Substitutions in a minibinder designed against a Magnetospirillum CBS domain-containing protein

The starting design was a helical minibinder of 91 residues, set against a largely helical surface of a CBS domain-containing protein from Magnetospirillum. All structures and binding effects were computed, not measured.

Target sequence: MTVRSVLDAKTKGTGEVVSIRPDALVTEAAQLLARHRIGAVPVIEAGHLVGILSERDIVRALAHSPESLGKTRVRALMTPEVFVARETDALDAVLELMSTKRIRHLPVVDRDGVVIGIVTLGDVAWARERELES

Starting binder sequence: SDDDDDEDLEEDLRRLRRLFKEALDIAGDLMSDQGSIALALLFLQDPDEIEKNFEATIDDITSDWDEETARKFRKAMRKILKLHVKVMRRR

This is the structural model for those sequences.
């Protein structure tokens, strides 16, 4: 079983990737995360993955600089050095990567480096568990 | 605003940061991802909207928490509300 199968189960084949640009306001990011009920969003600029922004990044910023959060751009809070998975990666390899690097959200790219989705540690762990049961 | 206001503002900001840390420590592992997002969205609103939406938002965040922890969290968040609105209206 591969990362591709986890993504297909999540998206139901819609194909559209939820993302945000780095110059967007953090308010826009928080609204996007809430609307889609997701904990992180890939940051994309001109078609390229430039970072990832999570709810934890936003809450940490709220706690540190509550007065300025409304003026803060995604670029200021995002994690710019992002590990990725490929759609063909085996679940056990991805689970190992996420566990050892303490990654909760992992962007998935195709062979051209285009972001095609995001998986969570929970998604991968659950799918891996079902694979072992078969 | 003048020079005296700047010193008061910096003290209020330091207190606000401390209060947020305390409130999040109270919540601990009970705070879900969506709860964290809701909290952030609450305080990103204009002061009048924050005050209007505060209690309902805290109700939603704490709806499945034990009563004692929910009460402690709400009390901490009320202190934050008053100080945050004061800071936002100053500027």
């Amino acid at each position: 079983m591969t990362v591709r199968s986890v993504l297909d189960a999540k998206t139901k084949g819609t194909g559209e990737v939820v993302s945000i640009r780095p110059d967007a306001l953090v308010t826009e990011a928080a609204q996007l995360l809430a609307r889609h009920r997701i904990g992180a969003v890939p940051v994309i600029e001109a078609g390229h993955l430039v970072g990832i922004l999570s709810e934890r990044d936003i809450v940490r910023a709220l706690a540190h600089s509550p007065e300025s959060l409304g003026k803060t751009r995604v670029r200021a809070l995002m994690t710019p050095e992002v590990f990725v998975a490929r759609e063909t990666d085996a679940l056990d390899a991805v689970l190992e990567l996420m566990s050892t690097k303490r990654i909760r959200h992992l962007p998935v790219v195709d062979r051209d480096g285009v972001v095609i989705g995001i998986v969570t540690l929970g998604d991968v762990a659950w799918a891996r568990e079902r694979e072992l049961e078969s | 605003s003048d020079d005296d206001d700047d010193e008061d503002l910096e003290e209020d900001l330091r207190r606000l940061r401390r209060l947020f840390k305390e409130a999040l420590d109270i919540a601990g592992d009970l705070m879900s991802d969506q709860g964290s997002i809701a909290l952030a969205l609450l305080f990103l609103q204009d002061p009048d909207e924050i005050e209007k939406n505060f209690e309902a938002t805290i109700d939603d965040i704490t709806s499945d928490w034990d009563e004692e922890t929910a009460r402690k969290f709400r009390k901490a968040m009320r202190k934050i509300l008053k100080l945050h609105v004061k800071v936002m209206r100053r500027r």

Along binder helix 1, L13 lay against target E67, L16 against P66, F20 against L62 and A63, and L24 against V59, while R17 hydrogen-bonded to the backbone of target H64. On helix 2, binder D33 formed a salt bridge with target R104 but also sat near the acidic E55, to which binder S36 made a hydrogen bond. Binder Q34 touched target R37. Further along, binder I37, L41, F43 and L44 covered a mostly nonpolar surface that included target A30, L33, A34, L62 and L69. From helix 4, binder H84 reached target P66.

Each trial introduced substitutions into the best binder so far, termed the reference, and was compared with it.

1. The binder with D33->E was predicted to outbind the reference. Like the aspartate, the glutamate formed a salt bridge with target R104 and lay near the like-charged E55, but it also hydrogen-bonded to target H105. The extra methylene probably gave the carboxylate the reach for this bond. The substitution was carried forward.

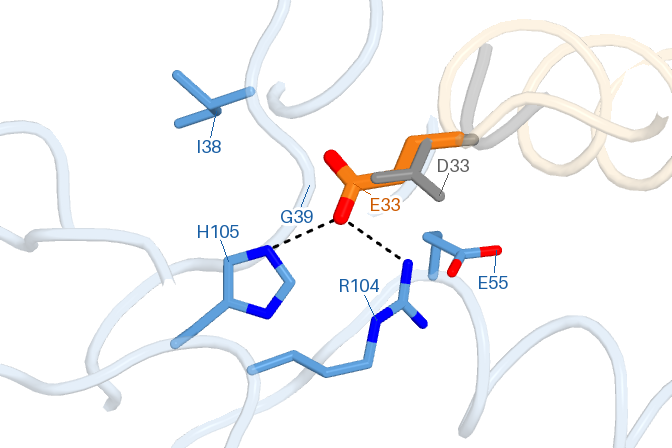
Binder D33->E beside target I38, G39, E55, R104 and H105, with the old side chain in gray, the new one in orange and target residues in blue. Each close-up shows one of several predicted models, with close polar atoms joined by dashes; a bond that most other predictions lack is treated as absent in the text.

2. In this model, I37->T/L41->I/F43->H appeared to leave the binder far worse at binding the target. In the reference, these helix 2 residues had all met the target: I37 at L33, A34 and E55, L41 at A30 and Q31, and F43 marginally at L62. The variant could not be placed reliably, so its contacts were unknown. More polar side chains at 37 and 43 and altered branching at 41 may have spoiled a hydrophobic face, although their effects could not be separated.

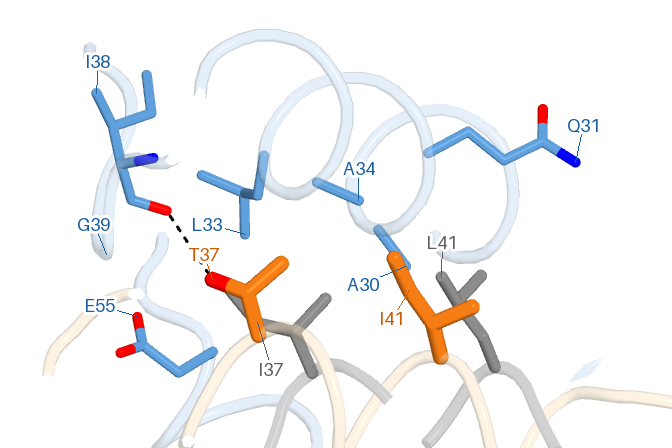
Binder I37->T and L41->I, with target A30, Q31, L33, A34 and E55.

3. The predicted effect of L13->R/F20->S/L39->Q on binding was strongly negative. Binder L13 had rested on target E67, F20 on target L62, A63 and P66, and L39, from helix 2, on target L62. No dependable binding mode emerged for the variant. Making the side chains around target L62 polar was a plausible cause, and any attraction between the new arginine and target E67 evidently did not compensate.

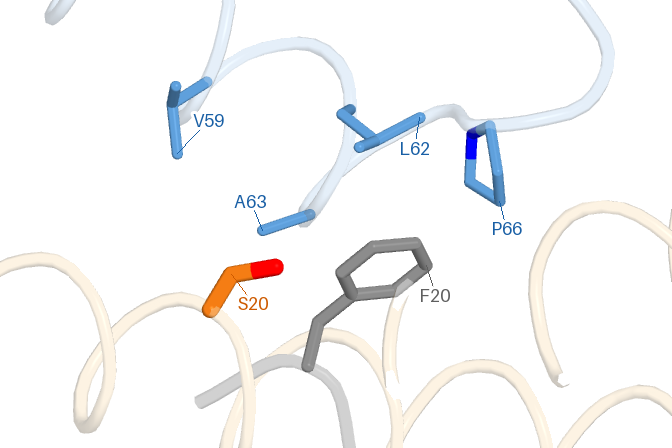
Binder F20->S, with target V59, L62, A63 and P66.

4. Modelling K21->R suggested essentially unchanged binding to the target. Neither lysine nor arginine made a persistent target contact from this helix 1 position, and the positive charge was conserved, which probably explained the indifference. K21 was retained.

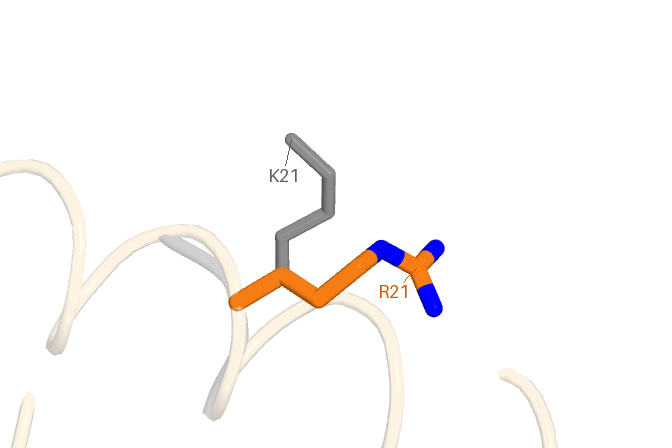
Binder K21->R, with no target residue near enough to be drawn.

5. The binder with L13->I/L16->S/S36->G was predicted to outbind the reference by a wide margin. On helix 1, I13 preserved the contact with target E67, whereas S16 only grazed target P66, where the leucine had packed. On helix 2, G36 gave up the hydrogen bond to target E55 and just brushed E55 and V59. Elsewhere, binder R91 gained a hydrogen bond to the backbone of target E67, while coming near the like-charged K71. These contacts did not readily explain so large a gain. Removing the side chain at 36 may have eased the fit of helix 2, but none of the substitutions was tested alone. All three entered the new reference.

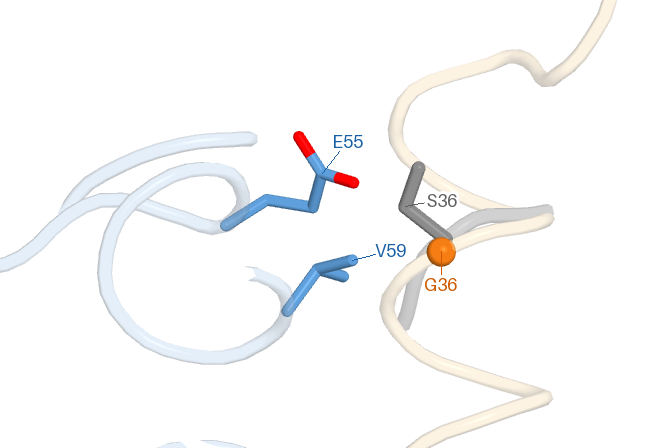
Binder S36->G, with target E55 and V59.

6. In this model, R17->K/F20->V/V87->A appeared to leave the binder worse at binding the target. Binder R17 had bonded to the backbone of target H64 and formed a salt bridge with E67, whereas K17 simply lay against target A63. V20 kept target L62 and A63 but exchanged P66 for R60. On helix 4, A87 met target P66, where the valine had skimmed E67. The binder also shifted, so that its G28 and M31 backbones bonded to target R56, while its I13 left target E67 and its Q34 lost a hydrogen bond to the backbone of target I38. The new contacts apparently did not make up for those surrendered.

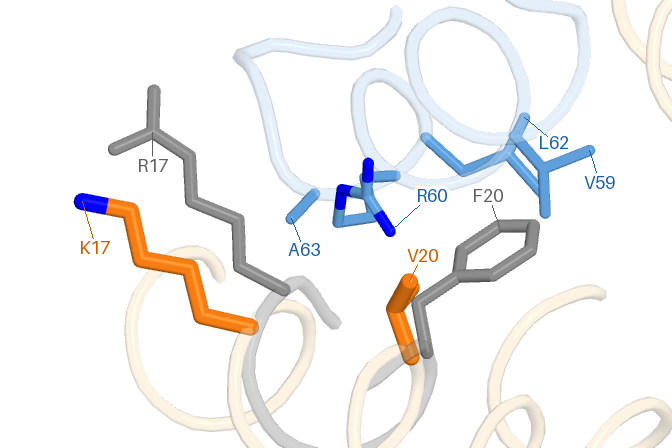
Binder F20->V and R17->K, with the old binder laid onto the new pose beside target V59, R60, L62 and A63.

7. The computed effect of L39->K on binding was strongly negative. The leucine had lain against target L62, and with lysine there the binder found no convincing position on the target. This single substitution suggested that position 39 needed a nonpolar side chain, perhaps because a charge is costly to bury beside a leucine.

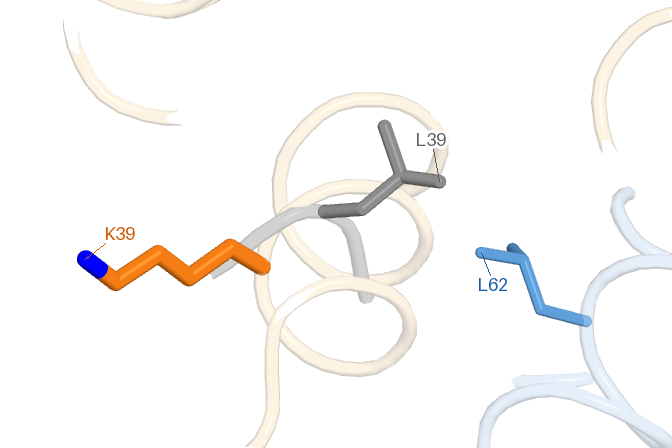
Binder L39->K beside target L62, with the variant laid onto the earlier design's pose.

8. Modelling L24->I suggested little change in binding. Isoleucine met target V59 as leucine had, and binder K21 picked up a contact with target A63. Either isomer seemed able to cover this nonpolar spot, and the reference kept L24.

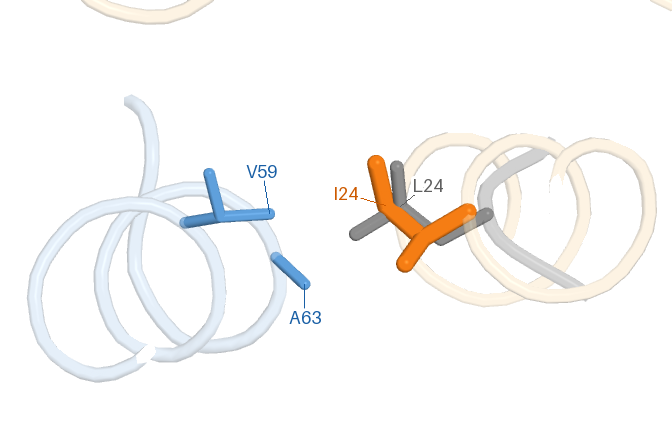
Binder L24->I, with target V59 and A63.

9. The binder with R91->M roughly matched the reference in predicted binding. Methionine at the binder's C terminus still lay against target E67, but lost both the hydrogen bond to its backbone and the like-charge proximity to target K71. These changes may have offset each other, or both may have mattered little at a chain end. R91 was retained.

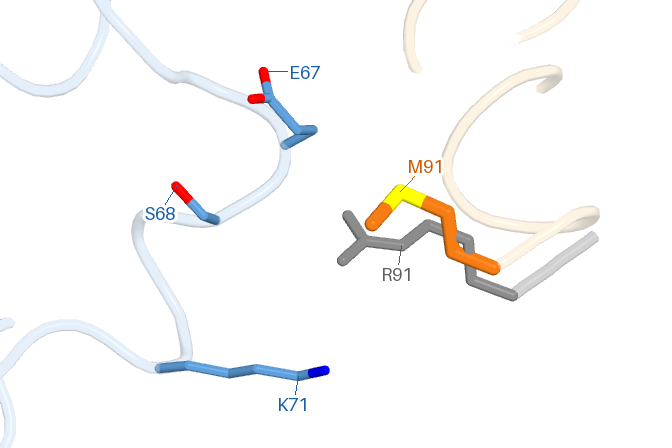
Binder R91->M, with target E67, S68 and K71.

10. In this model, A40->S/L41->E/M88->L appeared to leave the binder much worse at binding the target. Binder A40, on helix 2, had lightly touched target I58 and L62, and serine did the same while also grazing V59. E41 kept the leucine's contact with target A30 but not with Q31, and L88 on helix 4 met target E67 more loosely than methionine had. The bond from binder Q34 to the target I38 backbone also disappeared. Placing a hydroxyl and a carboxylate against nonpolar surface was a likely cause, though no one substitution could be blamed.

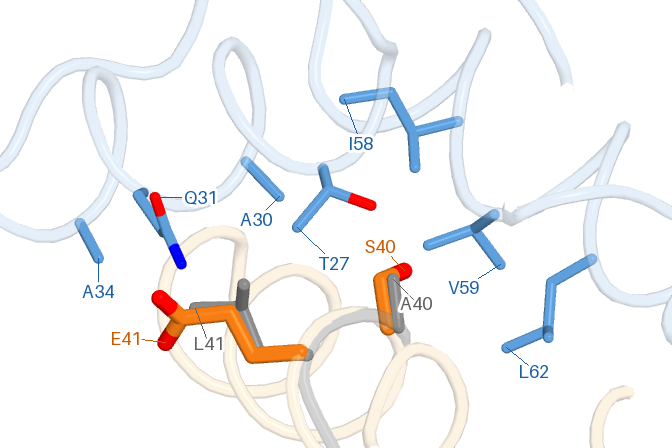
Binder L41->E and A40->S, with target A30, Q31, I58, V59 and L62.

11. The predicted effect of A40->E on binding was severely negative. The alanine had sat at the edge of contact with target I58 and L62, and the glutamate variant yielded no trustworthy complex. A larger, charged side chain presumably found neither room nor adequate solvation against these aliphatic residues.

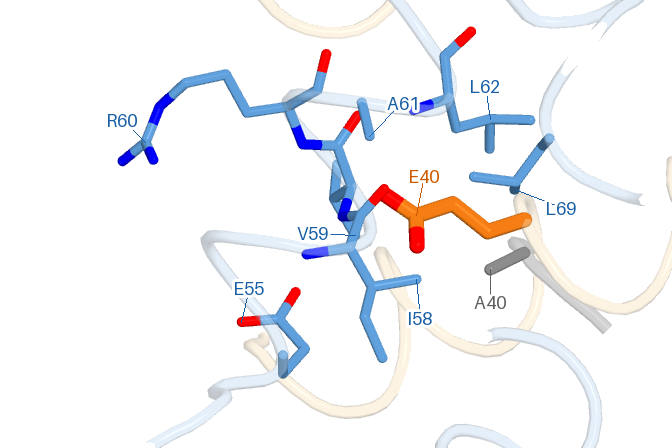
Binder A40->E near target E55, I58, V59, L62 and L69, with the variant laid onto the earlier design's pose.

12. Modelling R17->K/F20->Y/A40->S suggested far poorer binding to the target. Binder K17 still touched target H64 but lacked the arginine's backbone hydrogen bond and its salt bridge with target E67. Y20 preserved the contacts with target L62, A63 and P66, and S40 brushed target I58, V59 and L62. The loss could have come from the missing arginine interactions, from the new hydroxyls in nonpolar surroundings, or from both.

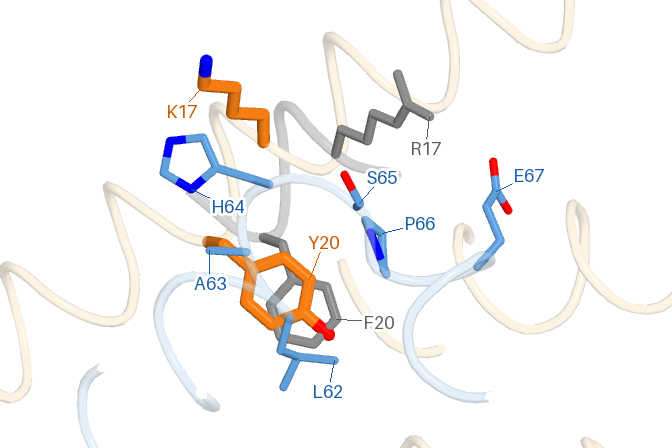
Binder R17->K and F20->Y, with target L62, A63, H64, P66 and E67.

13. The binder with F20->V was predicted to be about level with the reference. Valine reached target L62, A63 and P66, as phenylalanine had, while binder K21 gained a contact with target A63 and binder F43 with target P66. An aromatic ring therefore seemed unnecessary here, and the loss in trial 6 more likely arose from R17->K, V87->A or the combination. The reference kept F20.

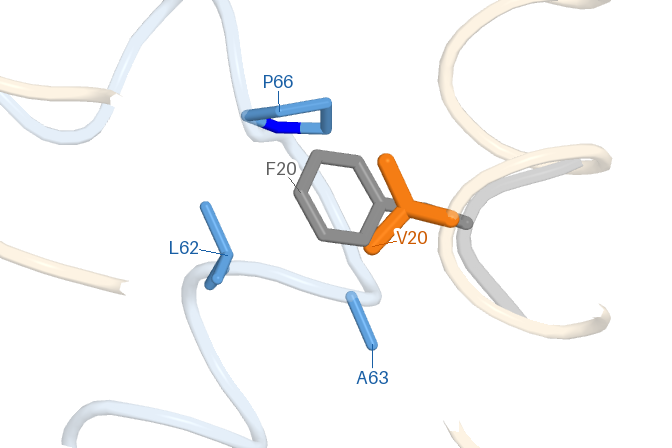
Binder F20->V, with target L62, A63 and P66.

14. In this model, A40->F appeared to weaken binding greatly. Where alanine had only grazed target I58 and L62, the ring pressed against both and reached V26, A30 and L69. However, binder L41 lost its contact with target Q31, and binder M88 with target E67. The bulky side chain may have wedged the surfaces apart. Together with trial 11, this suggested that position 40 was limited by size and that added hydrophobic contact was no remedy.

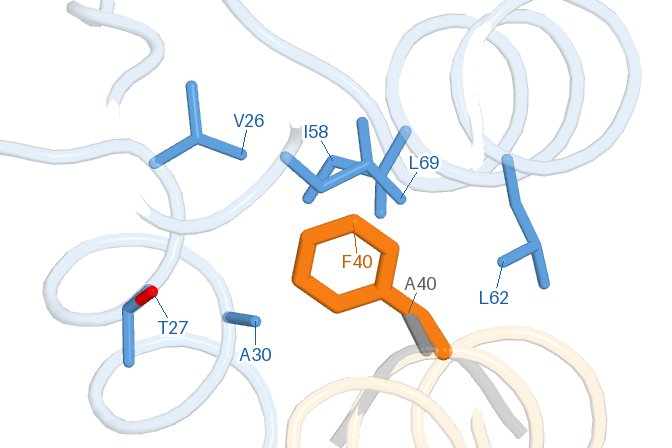
Binder A40->F, with target V26, T27, A30, I58, L62 and L69.

15. The computed effect of F20->M on binding was about neutral. Methionine retained target L62 and A63 but not P66, and binder K21 again met target A63. As with valine, a different nonpolar side chain seemed sufficient. The substitution was not adopted.

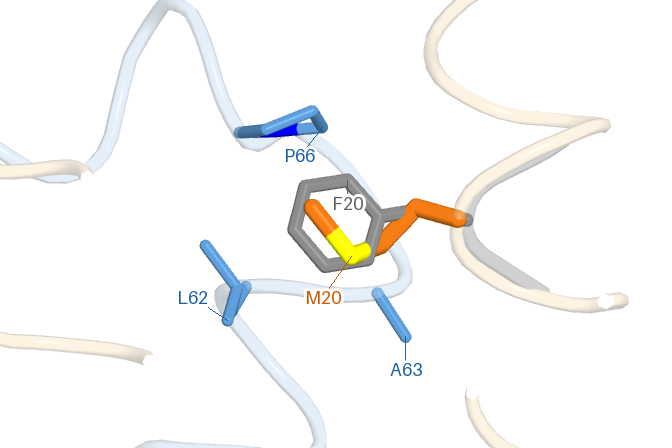
Binder F20->M, with target L62, A63 and P66.

16. Modelling R17->I/L44->D/H84->L suggested much poorer binding to the target. In the reference, binder R17 had engaged target H64 and E67, L44 had covered target T27 and L69, and H84 had rested on target P66. The variant's placement was too uncertain to assign contacts. An isoleucine side chain cannot make arginine's polar bonds, and aspartate is a poor partner for leucine, so either substitution could have contributed, as could the change at 84.

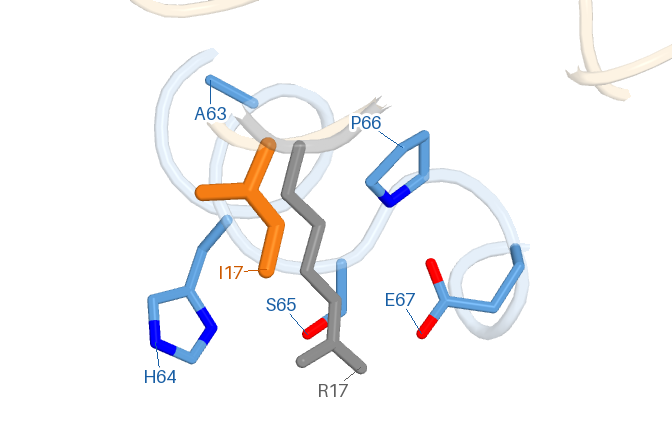
Binder R17->I near target A63, H64, S65, P66 and E67, with the variant laid onto the earlier design's pose.

The best design overall was that of trial 5, carrying L13->I/L16->S/D33->E/S36->G. It was predicted to bind far better than the starting design, and its interface was modelled with confidence.

Final binder sequence: SDDDDDEDLEEDIRRSRRLFKEALDIAGDLMSEQGGIALALLFLQDPDEIEKNFEATIDDITSDWDEETARKFRKAMRKILKLHVKVMRRR

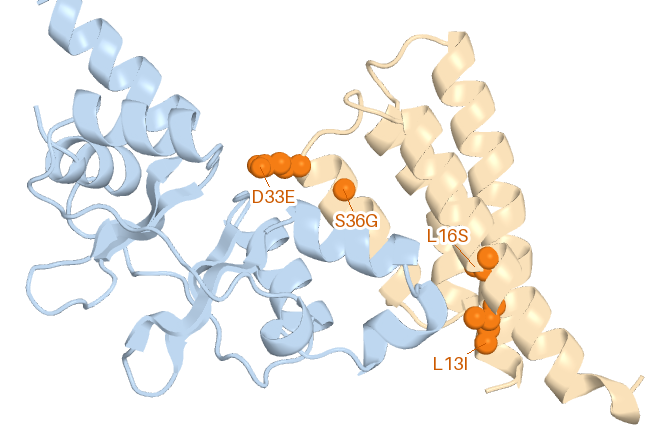
The whole final complex, with the target in pale blue, the binder in pale orange and the side chains that differ from the start as orange spheres.

Overall, the predictions favored a hydrophobic face on binder helix 2: I37 against target A30, L33 and A34, L39 and F43 against target L62, L41 against target A30 and Q31, and L44 against target T27 and L69. Within that face they favored a small alanine at 40, where glutamate and phenylalanine were each very costly. On helix 1, nonpolar side chains of varied shape were accepted, namely F, V or M at 20 and L or I at 24.

Among polar positions, the predictions favored glutamate over aspartate at binder 33, within reach of target H105. Arginine at 17, engaging target H64 and E67, seemed worth keeping, although it was never replaced alone, and I13, S16 and G36 were supported only as a set. Binder positions 21 and 91 tolerated the substitutions tried. The features to avoid, according to these models, were charge at 39 or 40, bulk at 40 and, on the less direct evidence of combined substitutions, polar side chains elsewhere on the hydrophobic face of helix 2.